Side-chain swaps in a minibinder against the ascorbate-specific PTS system EIIA component

The surface that the binder covered on its target, the ascorbate-specific PTS system EIIA component, consisted of a helical stretch and the loops beside it. It was largely hydrophobic, with serines, histidines and acidic side chains in and around it. The binder was a 63-residue protein of three helices. All structures and binding effects described here were computed, and they would need to be confirmed by experiment.

Target sequence: MLSTYLENTIQLKETVSNWEESIRIAAKPLLNHGNINESYIQDMIGNVHEFGSYIVIIPGVAMPHAQNKGGVNANGVSLLKLEEPVVYPEEKAVTVIIVLAATDSDGHLDLIADLSSVLGDEEIKNSLEQATSKDDILSLIRRAE

Starting binder sequence: MTEEEKKRQKRIIRVMIRILALAFDFPEAYEKLRKLAKKYGFDEELLKEELEKVREEFKEKRR

A model of the two together, with the target as the first chain:
Amino acid sequence: MLSTYLENTIQLKETVSNWEESIRIAAKPLLNHGNINESYIQDMIGNVHEFGSYIVIIPGVAMPHAQNKGGVNANGVSLLKLEEPVVYPEEKAVTVIIVLAATDSDGHLDLIADLSSVLGDEEIKNSLEQATSKDDILSLIRRAE
Amino acid sequence: MTEEEKKRQKRIIRVMIRILALAFDFPEAYEKLRKLAKKYGFDEELLKEELEKVREEFKEKRR
């Protein structure tokens, strides 16, 4: 369940310096827990440089991603919530950065479904943008599970 | 299916396709989307409609 994956990987910050730093900060719990290597973080940043901000999947929400070239050791999800937006390429303002690390196969499809239910529900998504605590965020996620 | 539920499924399907398209080319993303749609009971016609919209969007933006 998505809420279980996020239990120890939610961060709240007022601001970040730039979109590259937002990805590094968002990914850090997964790096520290061993779900990903530094190379995966570099690959995510490189994809934004190469392909632009296609990873801003709905207004305000970025899901940085890269192909697993051996840099993902275990499935994991993290979420960084910002008080002040950070600007991604193409002038896209972002306040929520979600990193989904998936090792392979179909084992992570339920996480994608849970994320889609959260981000596709206007009421839950709007409440997520207003959230000011980890517990509030987890409560919103559990409503969509 | 009611218009309200159709609208809700449409939003969720669109997000789901966008997430899958980050990791997979569109044939593989479609296969995974169909598995999810079958499991969660999404309307096949809505799935096809939203997939084509996102596919066109990605063609305009990705190159």
């Amino acid at each position: 369940m998505l809420s279980t994956y996020l239990e120890n990987t939610i961060q709240l910050k007022e601001t970040v310096s730039n979109w590259e730093e937002s990805i590094r900060i968002a990914a850090k719990p997964l790096l520290n827990h061993g779900n990903i290597n530094e190379s995966y973080i570099q690959d995510m940043i490189g994809n934004v440089h190469e392909f632009g901000s296609y990873i801003v999947i709905i207004p305000g929400v970025a899901m940085p991603h890269a192909q697993n070239k051996g840099g993902v050791n275990a499935n994991g999800v993290s979420l960084l919530k910002l008080e002040e937006p950070v600007v991604y390429p193409e002038e896209k303002a972002v306040t929520v950065i979600i990193v989904l690390a998936a090792t392979d196969s179909d084992g992570h499809l339920d996480l994608i479904a849970d994320l889609s239910s959260v981000l596709g529900d206007e009421e839950i998504k709007n409440s997520l943008e207003q959230a000011t605590s980890k517990d509030d965020i987890l409560s919103l996620i559990r409503r969509a599970e | 299916m009611t218009e309200e539920e159709k609208k809700r499924q449409k939003r969720i399907i669109r997000v789901m396709i966008r997430i899958l398209a980050l990791a997979f080319d569109f044939p593989e993303a479609y296969e995974k989307l169909r598995k999810l749609a079958k499991k969660y009971g999404f309307d096949e016609e809505l799935l096809k409609e939203e997939l084509e919209k996102v596919r066109e969007e990605f063609k305009e933006k990705r190159r």

At the start, binder helix 1 laid Ile12, Val15, Met16, Ile19, Leu20 and Leu22 against this surface, while lysines of helix 2 paired with target Asp106 and Asp110. Each variant was made from, and compared with, the best design so far, called the reference.

The F42V swap shortened binder Phe42, a loop residue with no lasting target contact. After F42V, the binder was predicted to hold the target more loosely than the reference did. Valine made no lasting contact either, so the interface did not explain the loss. Phe42 was retained.

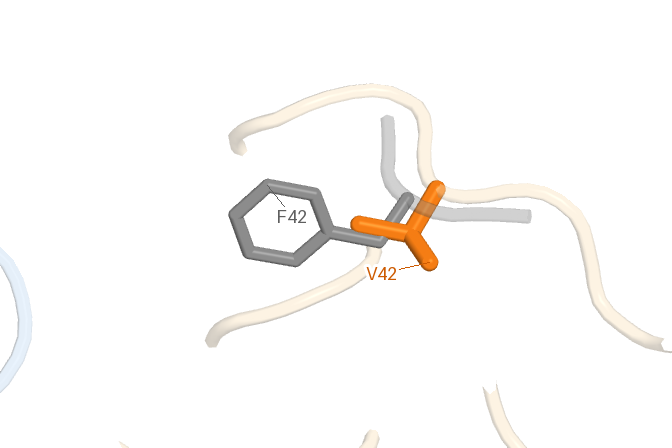
F42V is shown with the old side chain in gray and the new one in orange; target residues, blue in the close-ups, were too distant to be drawn here. Dashes in these pictures mark polar contacts in a single prediction; the discussion ignores those that don't recur across predictions.

M16I replaced binder Met16 in helix 1, which lay against target Ala113 and Ser116 and shared a backbone hydrogen bond with the latter. Predicted affinity after M16I was greatly reduced, and the swap was dropped. Isoleucine kept Ser116 but lost Ala113, and binder Ile12, Ile19 and Leu20 also lost packing, although helix 3 gained some. A side chain branched close to the backbone may have unseated helix 1.

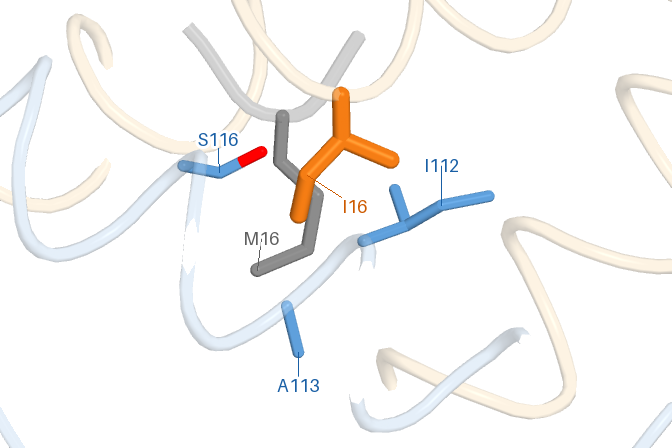
M16I is shown beside target Ile112, Ala113 and Ser116.

Another variant combined M16Q with K35L and R62V. Binder Lys35 formed a salt bridge with target Asp106, and binder Arg62 grazed target Phe51. In the model, this variant looked like a worse binder than the reference and was set aside. Gln16 hydrogen-bonded to target Ser116 without reaching Ala113, Leu35 lost the salt bridge, and Val62 rested on Phe51. Either loss could have mattered, but the swaps were not separated.

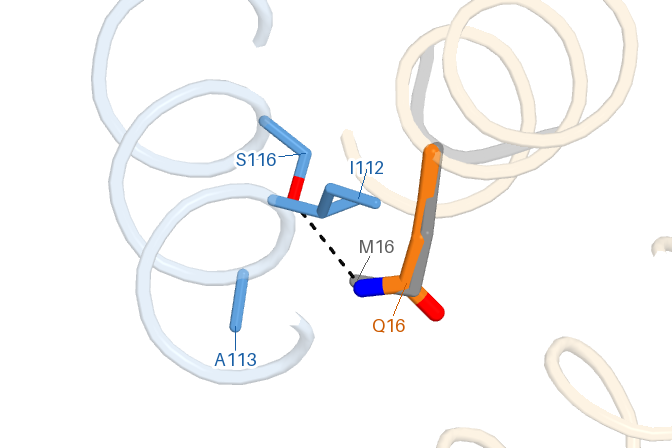
M16Q is shown beside target Ile112, Ala113 and Ser116.

L22K placed a charge at binder Leu22, which sat in helix 1 among target loop residues Tyr54, Ile55, Ile57, Met63 and His65. With L22K, the computed affinity fell sharply. Lysine only brushed target Phe51 and Gln67, and contacts shifted along helices 1 and 2. This mostly nonpolar patch probably could not compensate a buried charge, and Leu22 stayed.

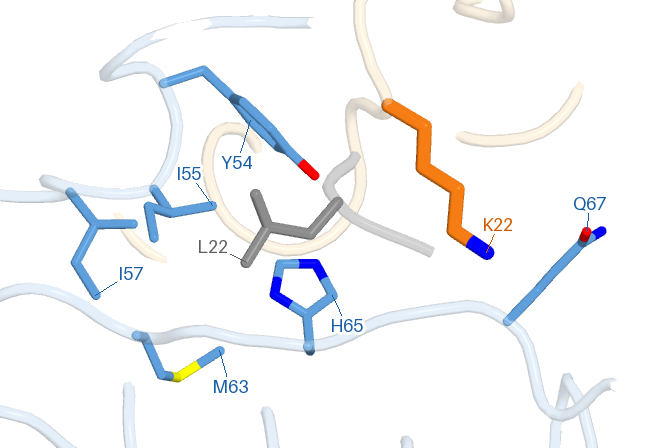
L22K is shown with target Tyr54, Ile55, Ile57, Met63, His65 and Gln67.

I19K changed binder Ile19, one helical turn away, which nestled against target Ile57, Met63 and Ile112. The swap was expected to weaken binding severely and was discarded. The binder could no longer be placed reliably, so new contacts could not be read. The cost of stripping water from lysine among hydrophobic neighbors was a likely cause.

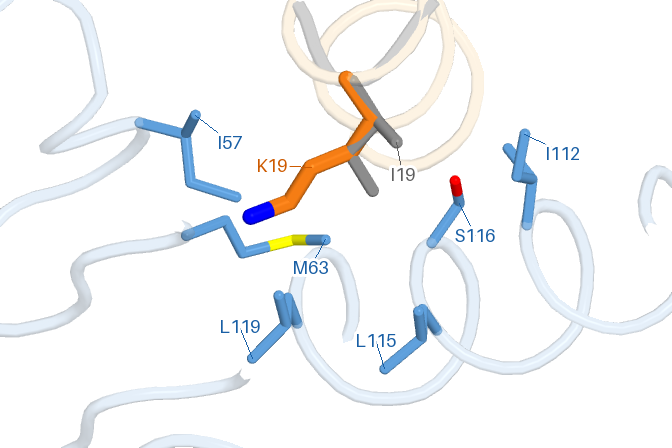
I19K is overlaid on the earlier design's pose, with target Ile57, Met63, Ile112, Leu115, Ser116 and Leu119.

A23T enlarged binder Ala23 in helix 1, which scarcely reached target His65. As far as predicted binding went, A23T was neutral, and the reference stood. Threonine likewise only skimmed His65, and binder Tyr40 lost its hydrogen bond to target Asp110. The added atoms apparently found no useful packing.

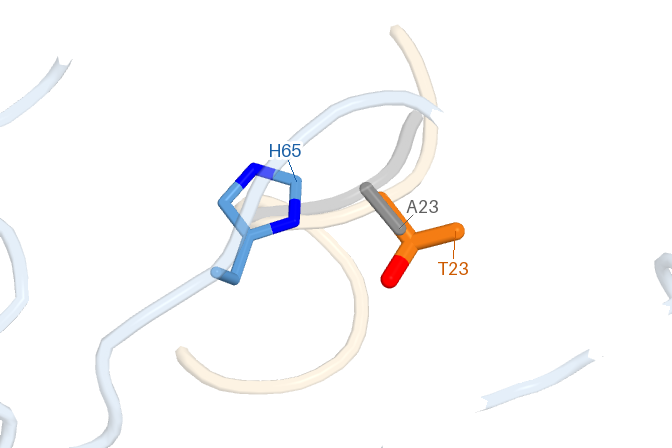
A23T is shown beside target His65.

A23F put an aromatic ring in place of the same alanine. After A23F, the modelled binder held the target more tightly than the reference did, and it became the new reference. Phe23 lay against target His65, Leu100, Ala102, His108 and Ile112, and binder Arg18, Phe24 and Lys61 also gained contacts. The ring seemed to fill a vacant pocket, outweighing the loss of the salt bridge from binder Lys35 and the hydrogen bond from binder Tyr40.

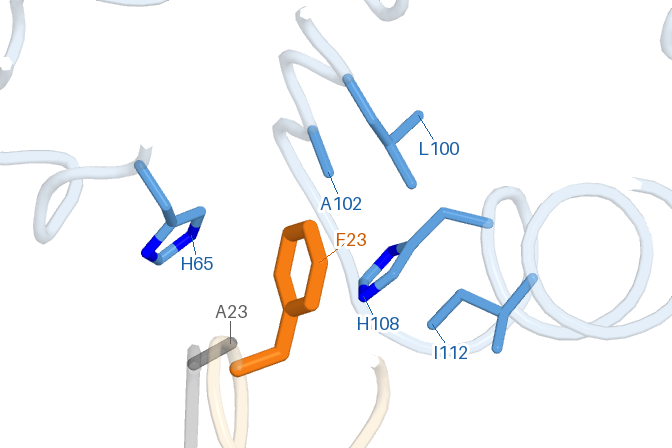
A23F is shown with target His65, Leu100, Ala102, His108 and Ile112.

L22I exchanged binder Leu22 for its isomer. In this reference, the leucine touched target His65 and shared a backbone hydrogen bond with it. Computed affinity after L22I was essentially unchanged, so leucine was kept. Isoleucine met target Tyr54, Ile55, Ile57 and His65 but lacked the hydrogen bond, and binder Lys61 left Tyr54. The gains and losses may have cancelled.

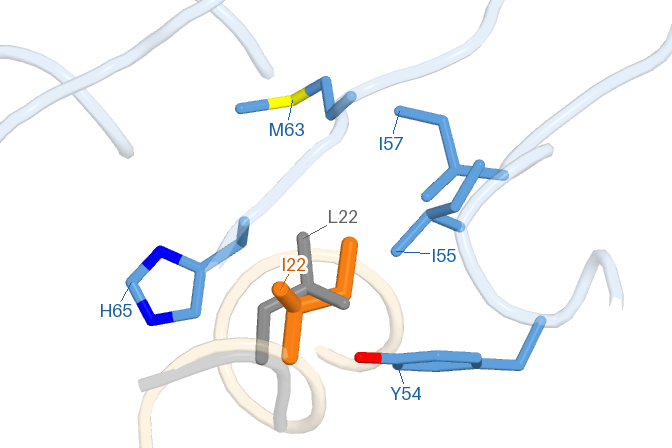
L22I is shown with target Tyr54, Ile55, Ile57, Met63 and His65.

F24Y, K59R and R62F were made together. Binder Phe24, in the loop after helix 1, leaned on target Leu109, whereas Lys59 and Arg62 in helix 3 had no stable target partner. In the prediction, the variant looked like a better binder than the reference, and all three swaps were carried forward. Tyr24 hydrogen-bonded to target Asp106 and His108, Phe62 settled against target Tyr54, and Arg59 remained unengaged. Both the hydroxyl and the aromatic packing were plausible contributors, but neither was tested alone.

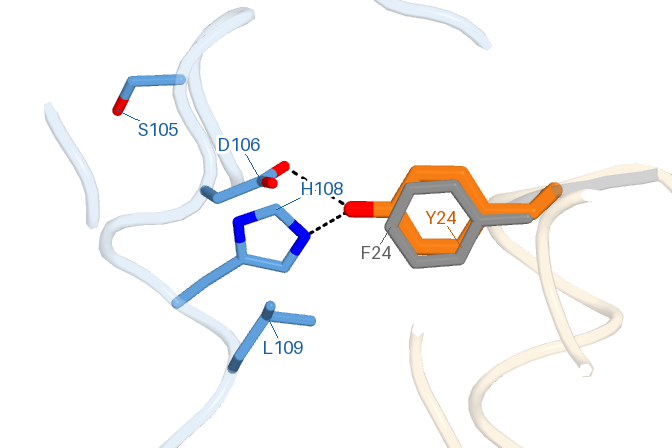
F24Y is shown with target Ser105, Asp106, His108 and Leu109.

F42Y added a hydroxyl to binder Phe42, which still had no lasting target contact. With F42Y, the predicted affinity rose, and the variant became the reference. Tyr42 formed a hydrogen bond with target Ser117, probably because the ring held the hydroxyl within reach. Binder Arg11 lost packing against target Gly120, as did binder Met16 against target Ala113, suggesting that the Ala113 contact was itself dispensable.

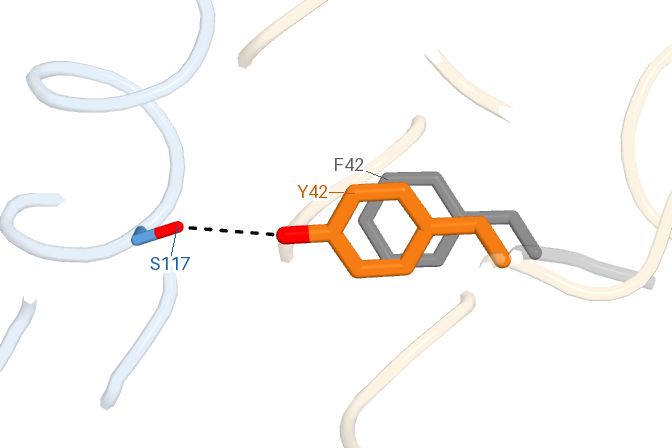
F42Y is shown beside target Ser117.

R18Y, F23G and Y42A altered binder Arg18, which lay on target Ile57, Phe23 in the pocket, and Tyr42, the partner of target Ser117. The combination was expected to weaken binding greatly and was not kept. Tyr18 preserved the Ile57 contact, but Gly23 left the pocket empty and Ala42 lost the hydrogen bond. Binder Leu20 and Tyr24 also lost contacts. Removal of the two rings was a likely cause, perhaps compounded by glycine's tendency to destabilize helices.

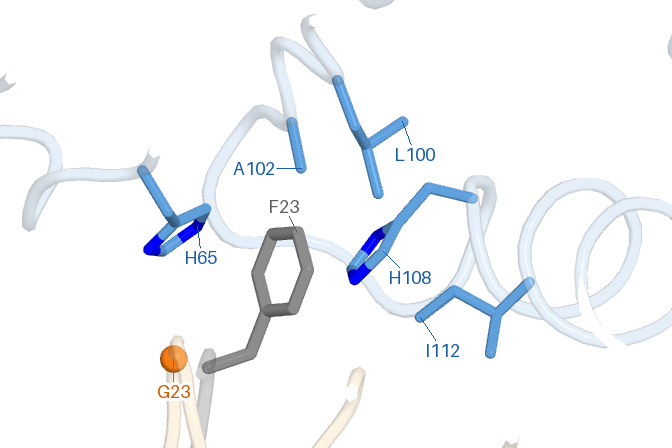
F23G is shown with target His65, Leu100, Ala102, His108 and Ile112.

F23M alone replaced the pocket-filling ring of binder Phe23 with a flexible hydrophobic chain. For modelled binding, F23M was detrimental, and Phe23 stayed. Methionine reached target His65, His108 and Ile112, but not Leu100 or Ala102. Despite some new packing along helix 1, binder Tyr24 lost target Asp106 and Leu109, and binder Tyr42 lost target Ser117. The ring probably filled the pocket more fully and helped position those tyrosines.

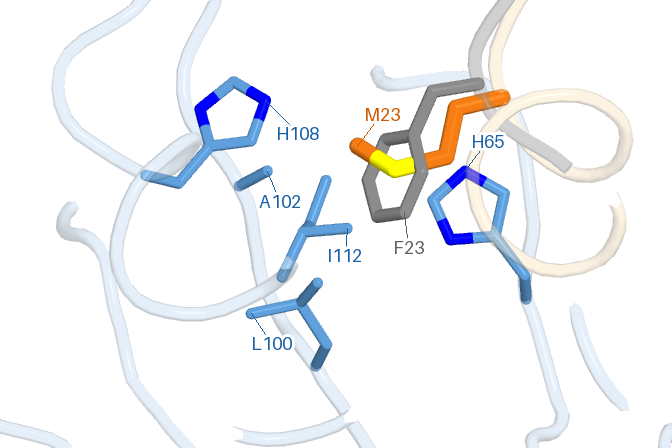
F23M is shown with target His65, Leu100, Ala102, His108 and Ile112.

V15I lengthened binder Val15 in helix 1, which touched target Ser116 and Leu119. After V15I, the binder was predicted to hold on about as tightly as the reference did, and valine was retained. Isoleucine kept those neighbors and added target Ile58. The site evidently had room for another carbon but offered little in return.

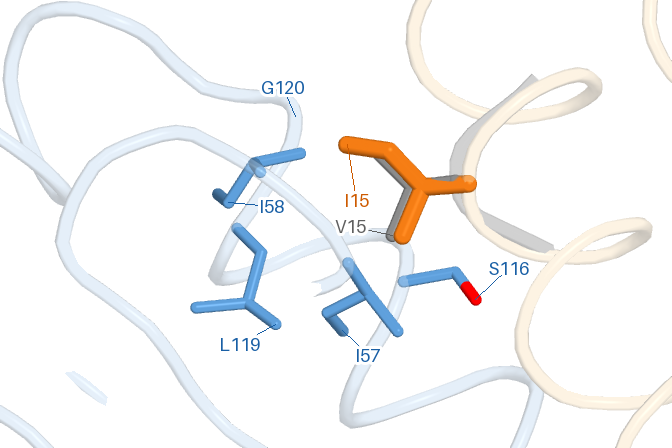
V15I is shown with target Ile57, Ile58, Ser116, Leu119 and Gly120.

V15I, L22I and F23M were then combined. Binder Val15 and Phe23 sat as before, while Leu22 lay against target Tyr54, Ile55 and His65. Predicted affinity after these swaps was reduced, and none was adopted. Ile15 again reached target Ile58, Ile22 lacked the backbone hydrogen bond to His65, and Met23 touched only target His65 and Ile112. Binder Leu20 and Tyr24 lost contacts too. The single variants pointed to F23M as the likeliest cause.

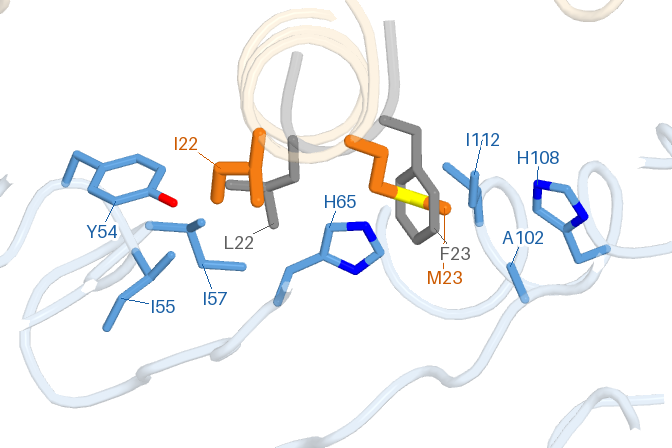
F23M and L22I are shown with target Tyr54, Ile55, Ile57, His65, Ala102, His108 and Ile112.

L22I was also joined with E28Q and K32Y in helix 2. Binder Glu28 had no regular target partner, whereas Lys32 formed a salt bridge with target Asp106 and lay against Leu109. The modelled variant looked like a worse binder than the reference and was dropped. Ile22 added target Ile57, Gln28 stayed unengaged, and Tyr32 touched Asp106 and Leu109 without a charge pair, while binder Tyr24 lost its hold on both. Since L22I had been neutral in an earlier reference, K32Y was the main suspect, though it was not isolated.

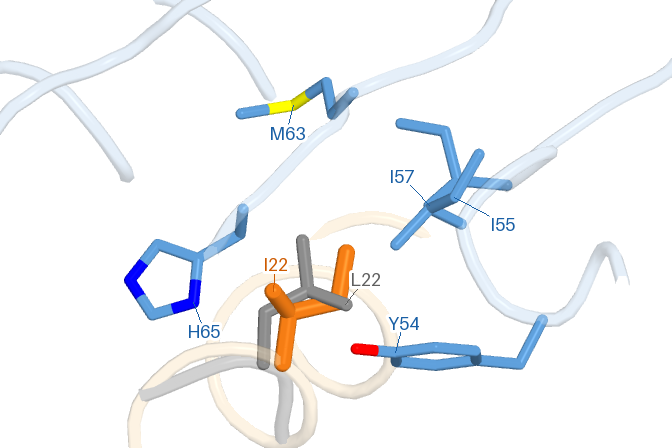
L22I is shown with target Tyr54, Ile55, Ile57, Met63 and His65.

V15S put a small polar side chain at binder Val15, next to target Ser116 and Leu119. With V15S, the computed affinity fell, and the reference was kept. Serine touched Ser116 but no longer Leu119. Because valine and isoleucine both reached that leucine and fared alike, hydrophobic contact with it probably mattered.

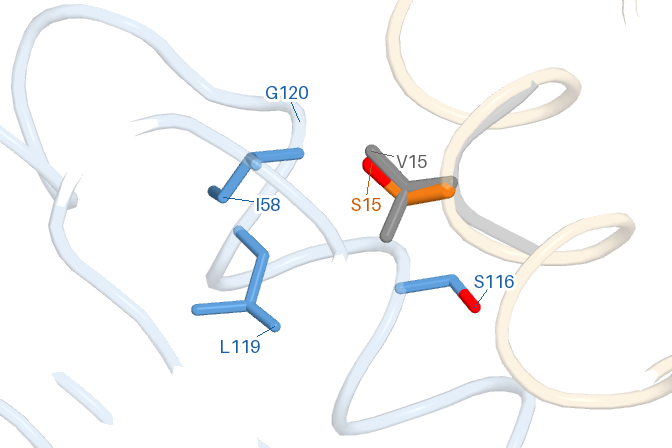
V15S is shown with target Ile58, Ser116, Leu119 and Gly120.

The best design overall carried A23F, F24Y, F42Y, K59R and R62F. It was predicted to bind far better than the starting design, and its interface was modelled with confidence.

Final binder sequence: MTEEEKKRQKRIIRVMIRILALFYDFPEAYEKLRKLAKKYGYDEELLKEELEKVREEFREKFR

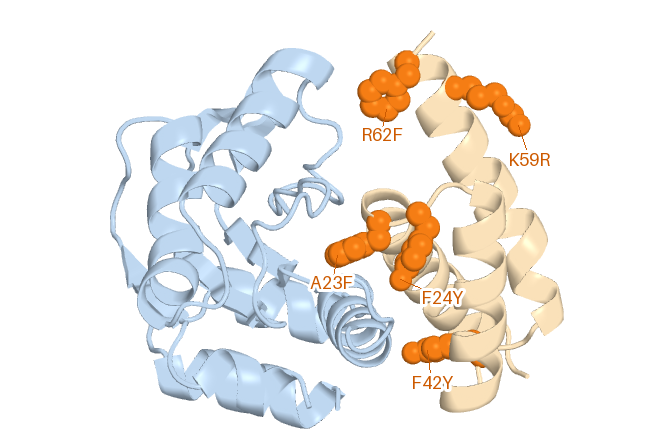
The whole final complex is shown with the target in pale blue, the binder in pale orange, and side chains that differ from the start as orange spheres.

The predictions favored a hydrophobic face on binder helix 1: valine or isoleucine at 15, methionine at 16, isoleucine at 19, leucine or isoleucine at 22, and phenylalanine at 23, reaching target Leu100 and Ala102. Around this core, they favored binder Tyr42 for its hydrogen bond to target Ser117. Evidence from combined swaps also supported binder Tyr24 and Lys32 near target Asp106, and binder Phe62 against target Tyr54. The predictions disfavored lysine at binder position 19 or 22, serine at 15, isoleucine at 16, valine at 42, and a smaller or more flexible side chain in place of the ring at 23.